The target was a DUF2760 domain-containing protein.

Target sequence: MVRTGLCRRPGGGGPASGLAVLGALQREGRLLDFLQQDLTGHPDEDVGAAARVVHAGCRQWLRQAVELAPAVAEAEGATMPVPVGFDAQRIRLTGRVAGAPPYRGTVRHGGWVATTVRLPAVAEALDPRVLAPAEVEIE

Starting minibinder: MTKEEIIKKFGLTKDQFAFIRAFLIGLIEAVEGKGTKESLQRIKFAEKILANEKNARKALKKLAKEVKEDKGYKEIKELVK

Modelled complex:
Amino acid sequence: MVRTGLCRRPGGGGPASGLAVLGALQREGRLLDFLQQDLTGHPDEDVGAAARVVHAGCRQWLRQAVELAPAVAEAEGATMPVPVGFDAQRIRLTGRVAGAPPYRGTVRHGGWVATTVRLPAVAEALDPRVLAPAEVEIE
Amino acid sequence: MTKEEIIKKFGLTKDQFAFIRAFLIGLIEAVEGKGTKESLQRIKFAEKILANEKNARKALKKLAKEVKEDKGYKEIKELVK
């Protein structure tokens, strides 16, 4: 069901779901800390080590939150037909697109489609703009 | 202690240990009087990224204390080579 018109369902639409994803990625992988860090002056090996820690946490969360598949069956680099009536949401054409379909082209990126989604519920009482709490250590 | 013993003791991943190593290198440079703005940035960066990792935070605190107290300094300096 593609309905988004139920006004009394505030927690499912709009930016709250996206903010919840950002919060999860910060909680599990420190993604926001990493992306906001000025990397100038850091050795490449430190950036690489940080990236591996961030990647591991975000990947672990992402794998439990969604299952992903390519949008097309063909491997990257393979030639595929693009038939009349192709799904333009799934396939974006580039290069020398002339005339009308059918076309033949090379898969430059397979795309991503979420095949299962298990995102956390957004509680109505919570402010979704609070992505992560401050951490205050008491002595 | 060896790398493998620290990883096991604190329940770390290999990637977490690698970033702790970067923190310890920066801390050793600071203790030896070789500390720079870059060394402080390395310490702060590692702390920020590892803060939510309970086991990594515990390892950072323990190993940092040993570097500062001189008793474990030589072993930790060898560890990060």

Every structure and binding outcome described here came from prediction, with nothing measured at the bench.

The first mutant was E53S, in a binder loop where Glu53 had no lasting contact with the target. It was a keeper, predicted to bind better than the starting design, and it became the reference, the best design so far and the parent of the next mutant. Ser53 made no steady contact either, although the binder's Ile49 now leaned on the target's Asp33. Removing a negative charge near the target's Glu28 may have eased some repulsion, or the loop may simply have settled differently.

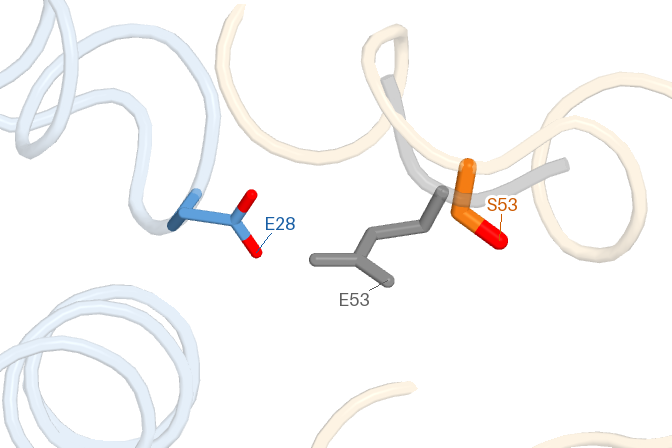
Close-up of E53S near the target's Glu28, with the old side chain in gray, the new one in orange and target residues in blue. Dashes in these pictures mark polar contacts in a single prediction; only those that persist from model to model count as bonds in the text.

Next came F19L/L60Q. Phe19, on the binder's second helix, lay against the target's Ala49 and Ala50, while Leu60, on the fourth, had no regular partner on the target. Predicted affinity increased greatly, and this mutant took over as the reference. Leu19 covered the same alanines, and Gln60 stayed out of the interface. Around them, the binder's Asp15 reached Ala49 and formed a salt bridge with Arg52, and its Phe45 picked up Asp46. The binder's Arg42 stopped packing against Asp46, though their salt bridge remained, and Ile49 let go of Asp33. Leucine may have fitted the alanine patch better than a rigid ring and let its neighbors seat themselves, but the two swaps were never separated.

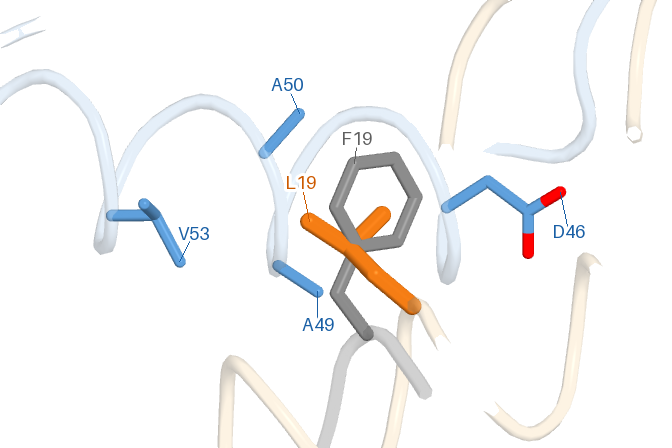
Close-up of F19L with the target's Asp46, Ala49, Ala50 and Val53.

A30V changed an alanine on the binder's second helix that made no steady contact with the target. Under this swap the modelled interface became neither stronger nor weaker, so the reference stood. Val30 was just as remote, and its extra bulk was apparently accommodated without consequence for the binding face.

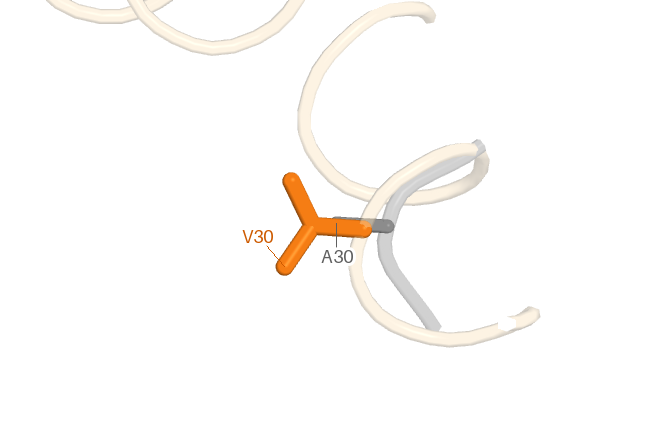
Close-up of A30V, with no target residue near enough to be drawn.

F45Y added a hydroxyl to Phe45, on the binder's third helix, whose ring sat among the target's Phe34, Gln37, Leu39, His42, Asp46 and Ala50. Compared with the reference, it produced far looser predicted binding and was discarded. The mutant could not be placed on the target with any confidence, so there were no new contacts to read. The likeliest explanation was a snug pocket with no room for the hydroxyl, or no partner to repay the cost of burying it.

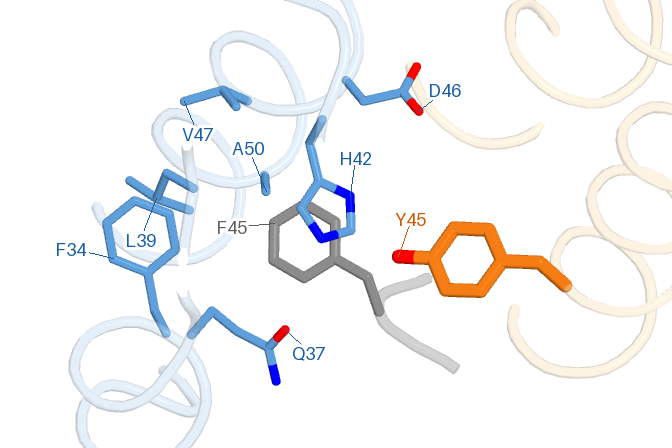
Close-up of F45Y, laid onto the earlier design's pose, with the target's Phe34, Gln37, Leu39, His42, Asp46, Val47 and Ala50.

D15A/Q41S shortened two polar side chains of the binder. Asp15 rested on the target's Ala49 and Arg52 and was salt-bridged to the arginine, whereas Gln41, on the third helix, only grazed His42. The prediction was that this mutant might well bind as tightly as the reference, and it was not kept. Ala15 preserved the packing without the salt bridge, Ser41 formed a hydrogen bond to His42, and the binder's Phe45 lost touch with Asp46. Either the bridge was worth little, as is common for solvent-exposed ion pairs, or the new hydrogen bond made up for it.

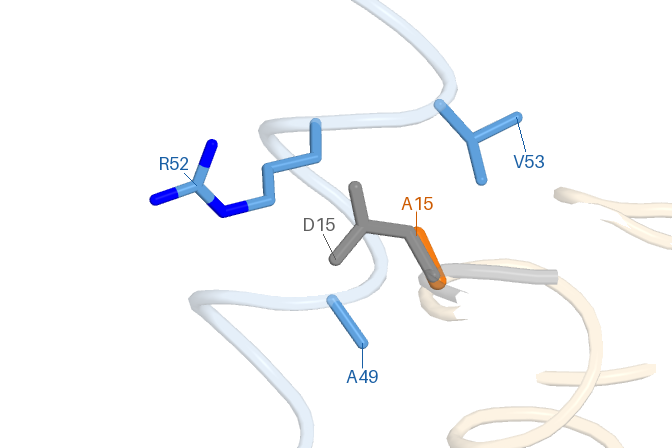
Close-up of D15A with the target's Ala49, Arg52 and Val53.

A22L enlarged a residue on the binder's second helix that had just brushed the target's Asp46. In the model it rendered the binder far less potent, and the reference stayed. Leu22 did pack against Glu45 and Asp46, and the binder's Leu50 found Val53. However, the binder's Asp15 lost both Ala49 and its salt bridge to Arg52, and Phe45 lost Leu39. The leucine probably acted as a wedge, pressing hydrocarbon against acidic side chains and shifting the binder off its better seat.

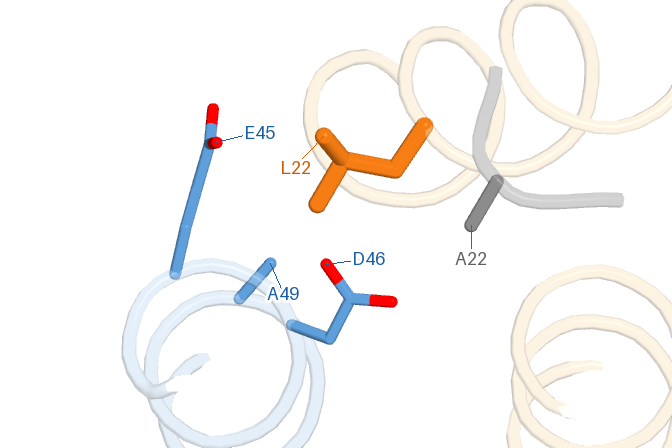
Close-up of A22L with the target's Glu45, Asp46 and Ala49.

In Q16E/R42Q, the binder gave up Gln16, which skimmed the target's Val53 from the second helix, and Arg42, which formed a salt bridge to Asp46 from the third. The predicted result was no gain and no loss, and neither swap was carried forward. Glu16 had no steady contact, and Gln42 came only lightly against His42 and Asp46. The binder also lost the bridge from Arg21 to Glu45, the packing of Phe45 on Asp46 and the backbone hydrogen bond between Lys48 and Arg30, while its Asn52 gained a hydrogen bond to Arg30. That so much could change at no net cost suggested that these polar links were individually modest or replaceable.

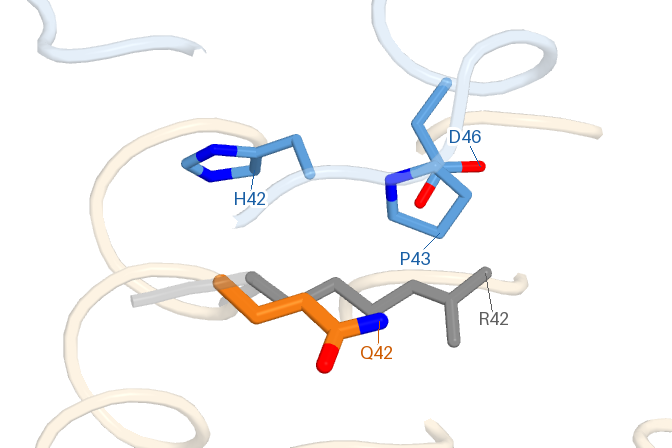
Close-up of R42Q with the target's His42, Pro43 and Asp46.

K48R exchanged one basic residue for another on the binder's third helix, where Lys48 lay against the target's Asp33 and shared a backbone hydrogen bond with Arg30. Predicted affinity was maintained, leaving the reference in place. Arg48 reproduced both interactions. A long, positively charged side chain of either kind seemed to suit the spot beside the aspartate, with the guanidinium group offering nothing extra.

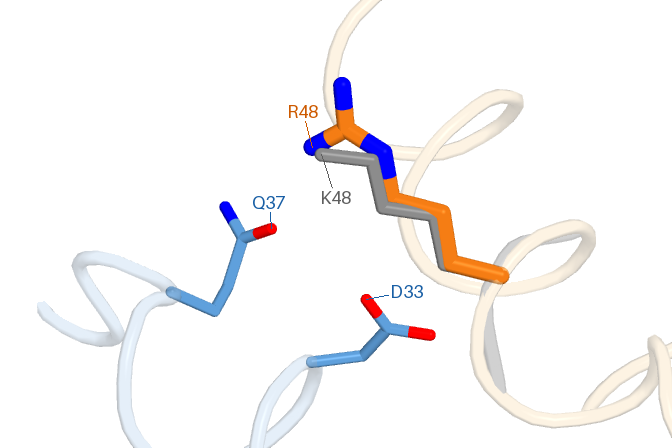
Close-up of K48R with the target's Asp33 and Gln37.

I20V/K37E/L40I combined one swap on the binder's second helix with two on its third, all at residues without a stable contact to the target. With these swaps the modelled interface became stronger, and the mutant was adopted as the reference. None of the new side chains engaged the target, so the contacts did not explain the gain. Val20 and Ile40 might have adjusted how the binder's helices packed, and Glu37, near the start of its helix, might have favored that helix through its negative charge. No single swap could be given the credit.

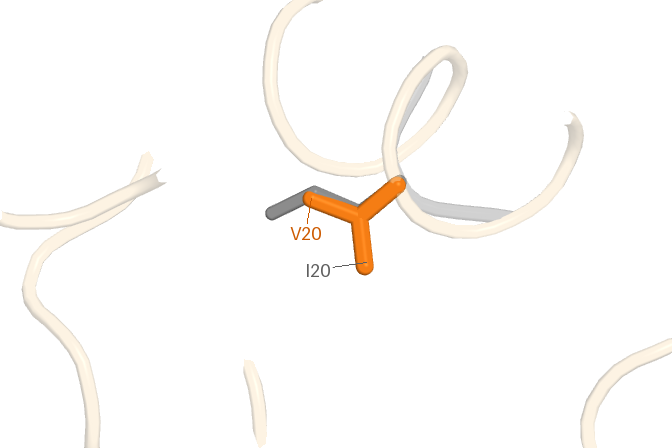
Close-up of I20V, with no target residue within drawing distance.

K44S trimmed Lys44, which adjoined Phe45 on the binder's third helix but had no persistent target contact of its own. Set against the reference, it gave equivalent predicted binding and was not retained. Ser44 was likewise uninvolved. Being next in sequence to an interface residue apparently counted for little, as one turn of a helix points successive side chains in quite different directions.

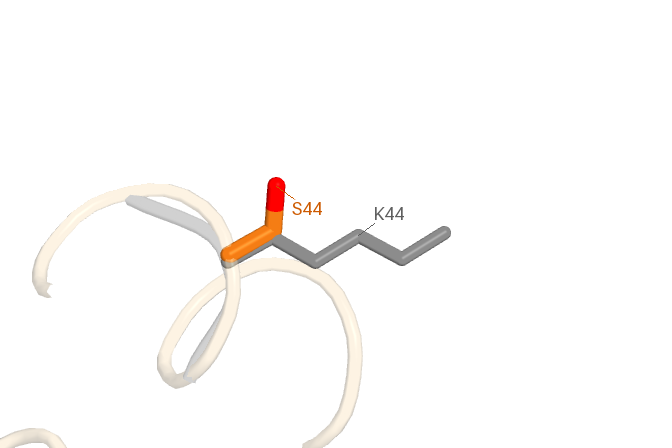
Close-up of K44S, with no target residue close enough to show.

K58E reversed a charge on the binder's fourth helix, at a lysine that held no steady contact with the target. On its own, this swap might well make binding far weaker than the reference's, according to the prediction, and it was dropped. No reliable bound arrangement emerged, and the contacts gave no reason why. The target's Arg27, Arg30 and Glu135 all lay in the vicinity, so simple repulsion was not an obvious answer. The lysine may have mattered to the local charge balance or to the binder's own fold.

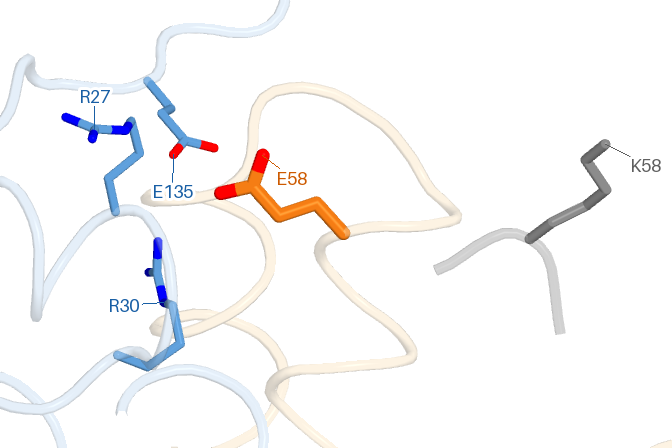
Close-up of K58E, laid onto the earlier design's pose, with the target's Arg27, Arg30 and Glu135.

F45I put a branched aliphatic side chain in place of the binder's Phe45, which in the current reference was nested among the target's Phe34, Gln37, Leu39, His42 and Ala50. It was predicted to leave the binder much less potent, and was set aside. The model no longer settled on a trustworthy complex. Isoleucine is hydrophobic, but it is shorter and branches near the backbone, so it probably could not fill the space occupied by the flat ring. Together with the tyrosine result, this pointed to a pocket that selected for shape as well as hydrophobicity.

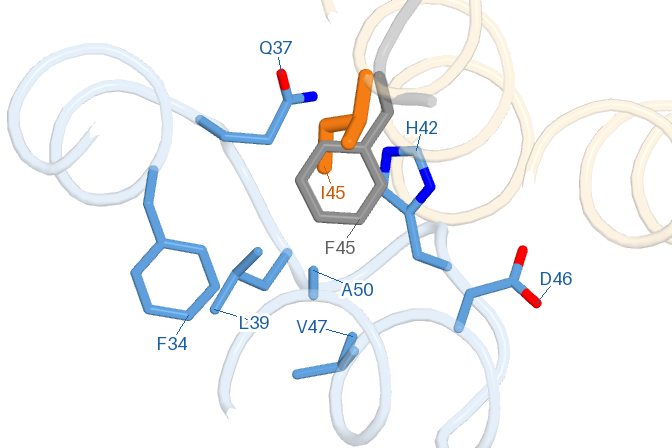
Close-up of F45I, laid onto the earlier design's pose, with the target's Phe34, Gln37, Leu39, His42, Asp46, Val47 and Ala50.

E38K/K44S/G72N altered Glu38 and Lys44 on the binder's third helix and Gly72 on its fifth, none of which consistently touched the target. The prediction showed neither gain nor loss, and the reference was unchanged. The new residues also stayed clear, and the only addition was a hydrogen bond from the binder's Asn52 to the target's Arg30. This agreed with K44S alone and suggested that these positions were permissive, even of a charge reversal at 38.

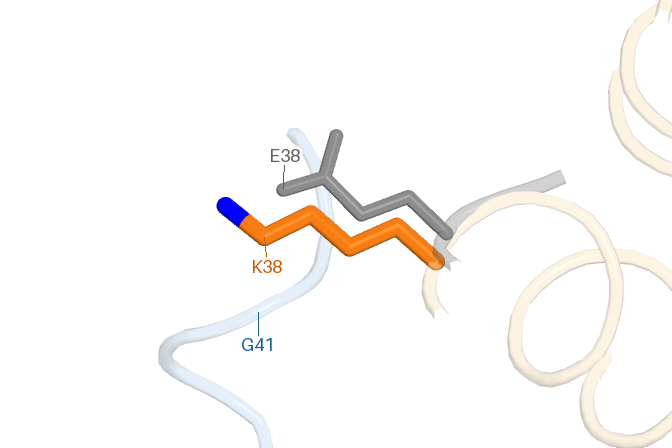
Close-up of E38K with the target's Gly41.

D15F/L19F/F45I changed three of the binder's contact residues at once. Asp15 had its packing on the target's Ala49 and its salt bridge with Arg52, Leu19 covered Ala49 and Ala50, and Phe45 filled the pocket by Phe34 and Leu39. Predicted affinity decreased sharply, and the mutant was rejected. It had no dependable placement on the target. Since F45I had done the same by itself, it was a sufficient explanation, and the most that could be said of the rings at 15 and 19 was that they did not rescue it.

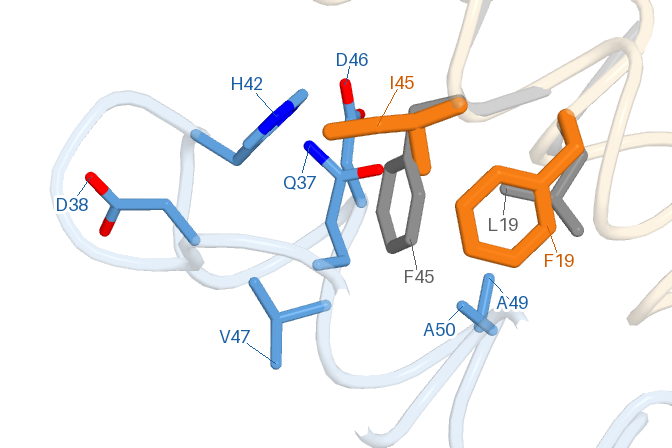
Close-up of F45I and L19F, laid onto the earlier design's pose, with the target's Gln37, Asp38, His42, Asp46, Val47, Ala49 and Ala50.

D15Q/F45V neutralized the binder's Asp15, the partner of the target's Arg52, and shrank the Phe45 side chain that lay against Phe34, Gln37, Leu39, His42 and Ala50. Under these swaps the predicted interface became far weaker, so neither was kept. Again the binding geometry was too uncertain to yield contacts. Valine was the likelier cause, because it would fill even less of the pocket than isoleucine and the charge at 15 had been removed earlier without net harm, though this mutant did not isolate it.

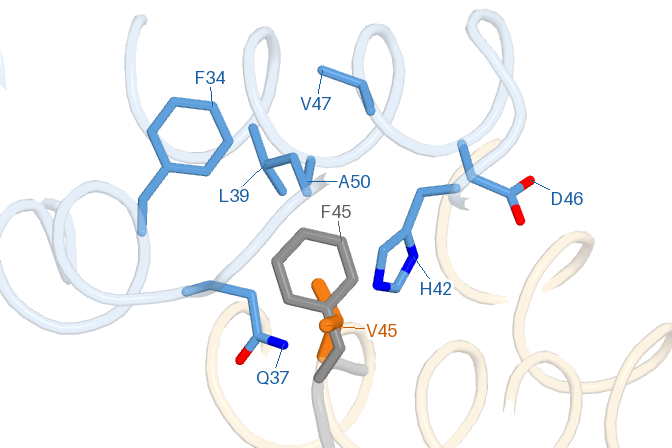
Close-up of F45V with the target's Phe34, Gln37, Leu39, His42, Asp46, Val47 and Ala50.

A18V/L19I/I49Y reworked hydrophobic residues on both of the binder's main contact helices. Ala18 only just reached the target's Ala49, Leu19 lay over Ala49 and Ala50, and Ile49 sat against Phe34, Ala50, Val53 and Val54. Relative to the reference, the mutant gave looser predicted binding and was not adopted. Val18 packed on Glu45 and Ala49, Ile19 traded Ala50 for Val53, and Tyr49 gave up Val53 while reaching Arg30. The binder's Phe45 gained Val47 but lost Phe34 and Leu39, and its Lys48 lost the backbone hydrogen bond to Arg30. The added bulk and altered branching probably nudged the ring out of its best position, although the blame could not be pinned on one swap.

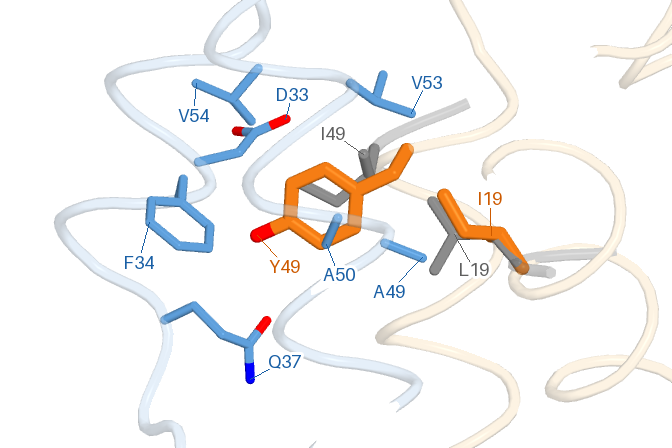
Close-up of I49Y and L19I with the target's Asp33, Phe34, Gln37, Ala49, Ala50, Val53 and Val54.

The best design overall was therefore the I20V/K37E/L40I mutant, which also carried E53S and F19L/L60Q. It was predicted to bind far better than the starting design, with a confidently modelled interface.

Final minibinder: MTKEEIIKKFGLTKDQFALVRAFLIGLIEAVEGKGTEESIQRIKFAEKILANSKNARKAQKKLAKEVKEDKGYKEIKELVK

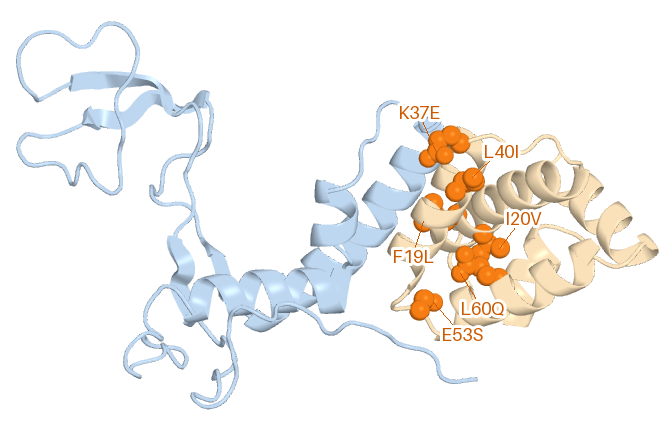
The whole final complex, with the target in pale blue, the binder in pale orange and the side chains that differ from the start as orange spheres.

For this target, the predictions favored above all a phenylalanine at binder position 45, seated among the target's Phe34, Gln37, Leu39, His42 and Ala50. Every mutant with tyrosine, isoleucine or valine there fared far worse. The preferred support was aliphatic, with Leu19 over the target's Ala49 and Ala50, Ile49 against Phe34, Ala50, Val53 and Val54, and a small residue at 22 facing Asp46. Leu19 arrived with a second swap and Ile49 was only replaced in combination, so those two preferences were less certain.

Around that core, the favored design met charge with opposite charge. The binder's Asp15 paired with Arg52, Arg21 with Glu45, Arg42 with Glu45 and Asp46, and Lys61 with Glu137. Its Lys48, for which arginine served equally, lay by Asp33, and its Asn52 hydrogen-bonded to the backbone of Arg27 and Glu28. Several of these polar links could be exchanged without predicted cost. The changes to avoid were replacing Phe45, putting a bulky side chain at 22, crowding 18, 19 and 49 together, and placing glutamate at 58. Positions outside the interface still deserved attention, since the predictions also favored Ser53 and the combination of Val20, Glu37 and Ile40, none of which steadily touched the target.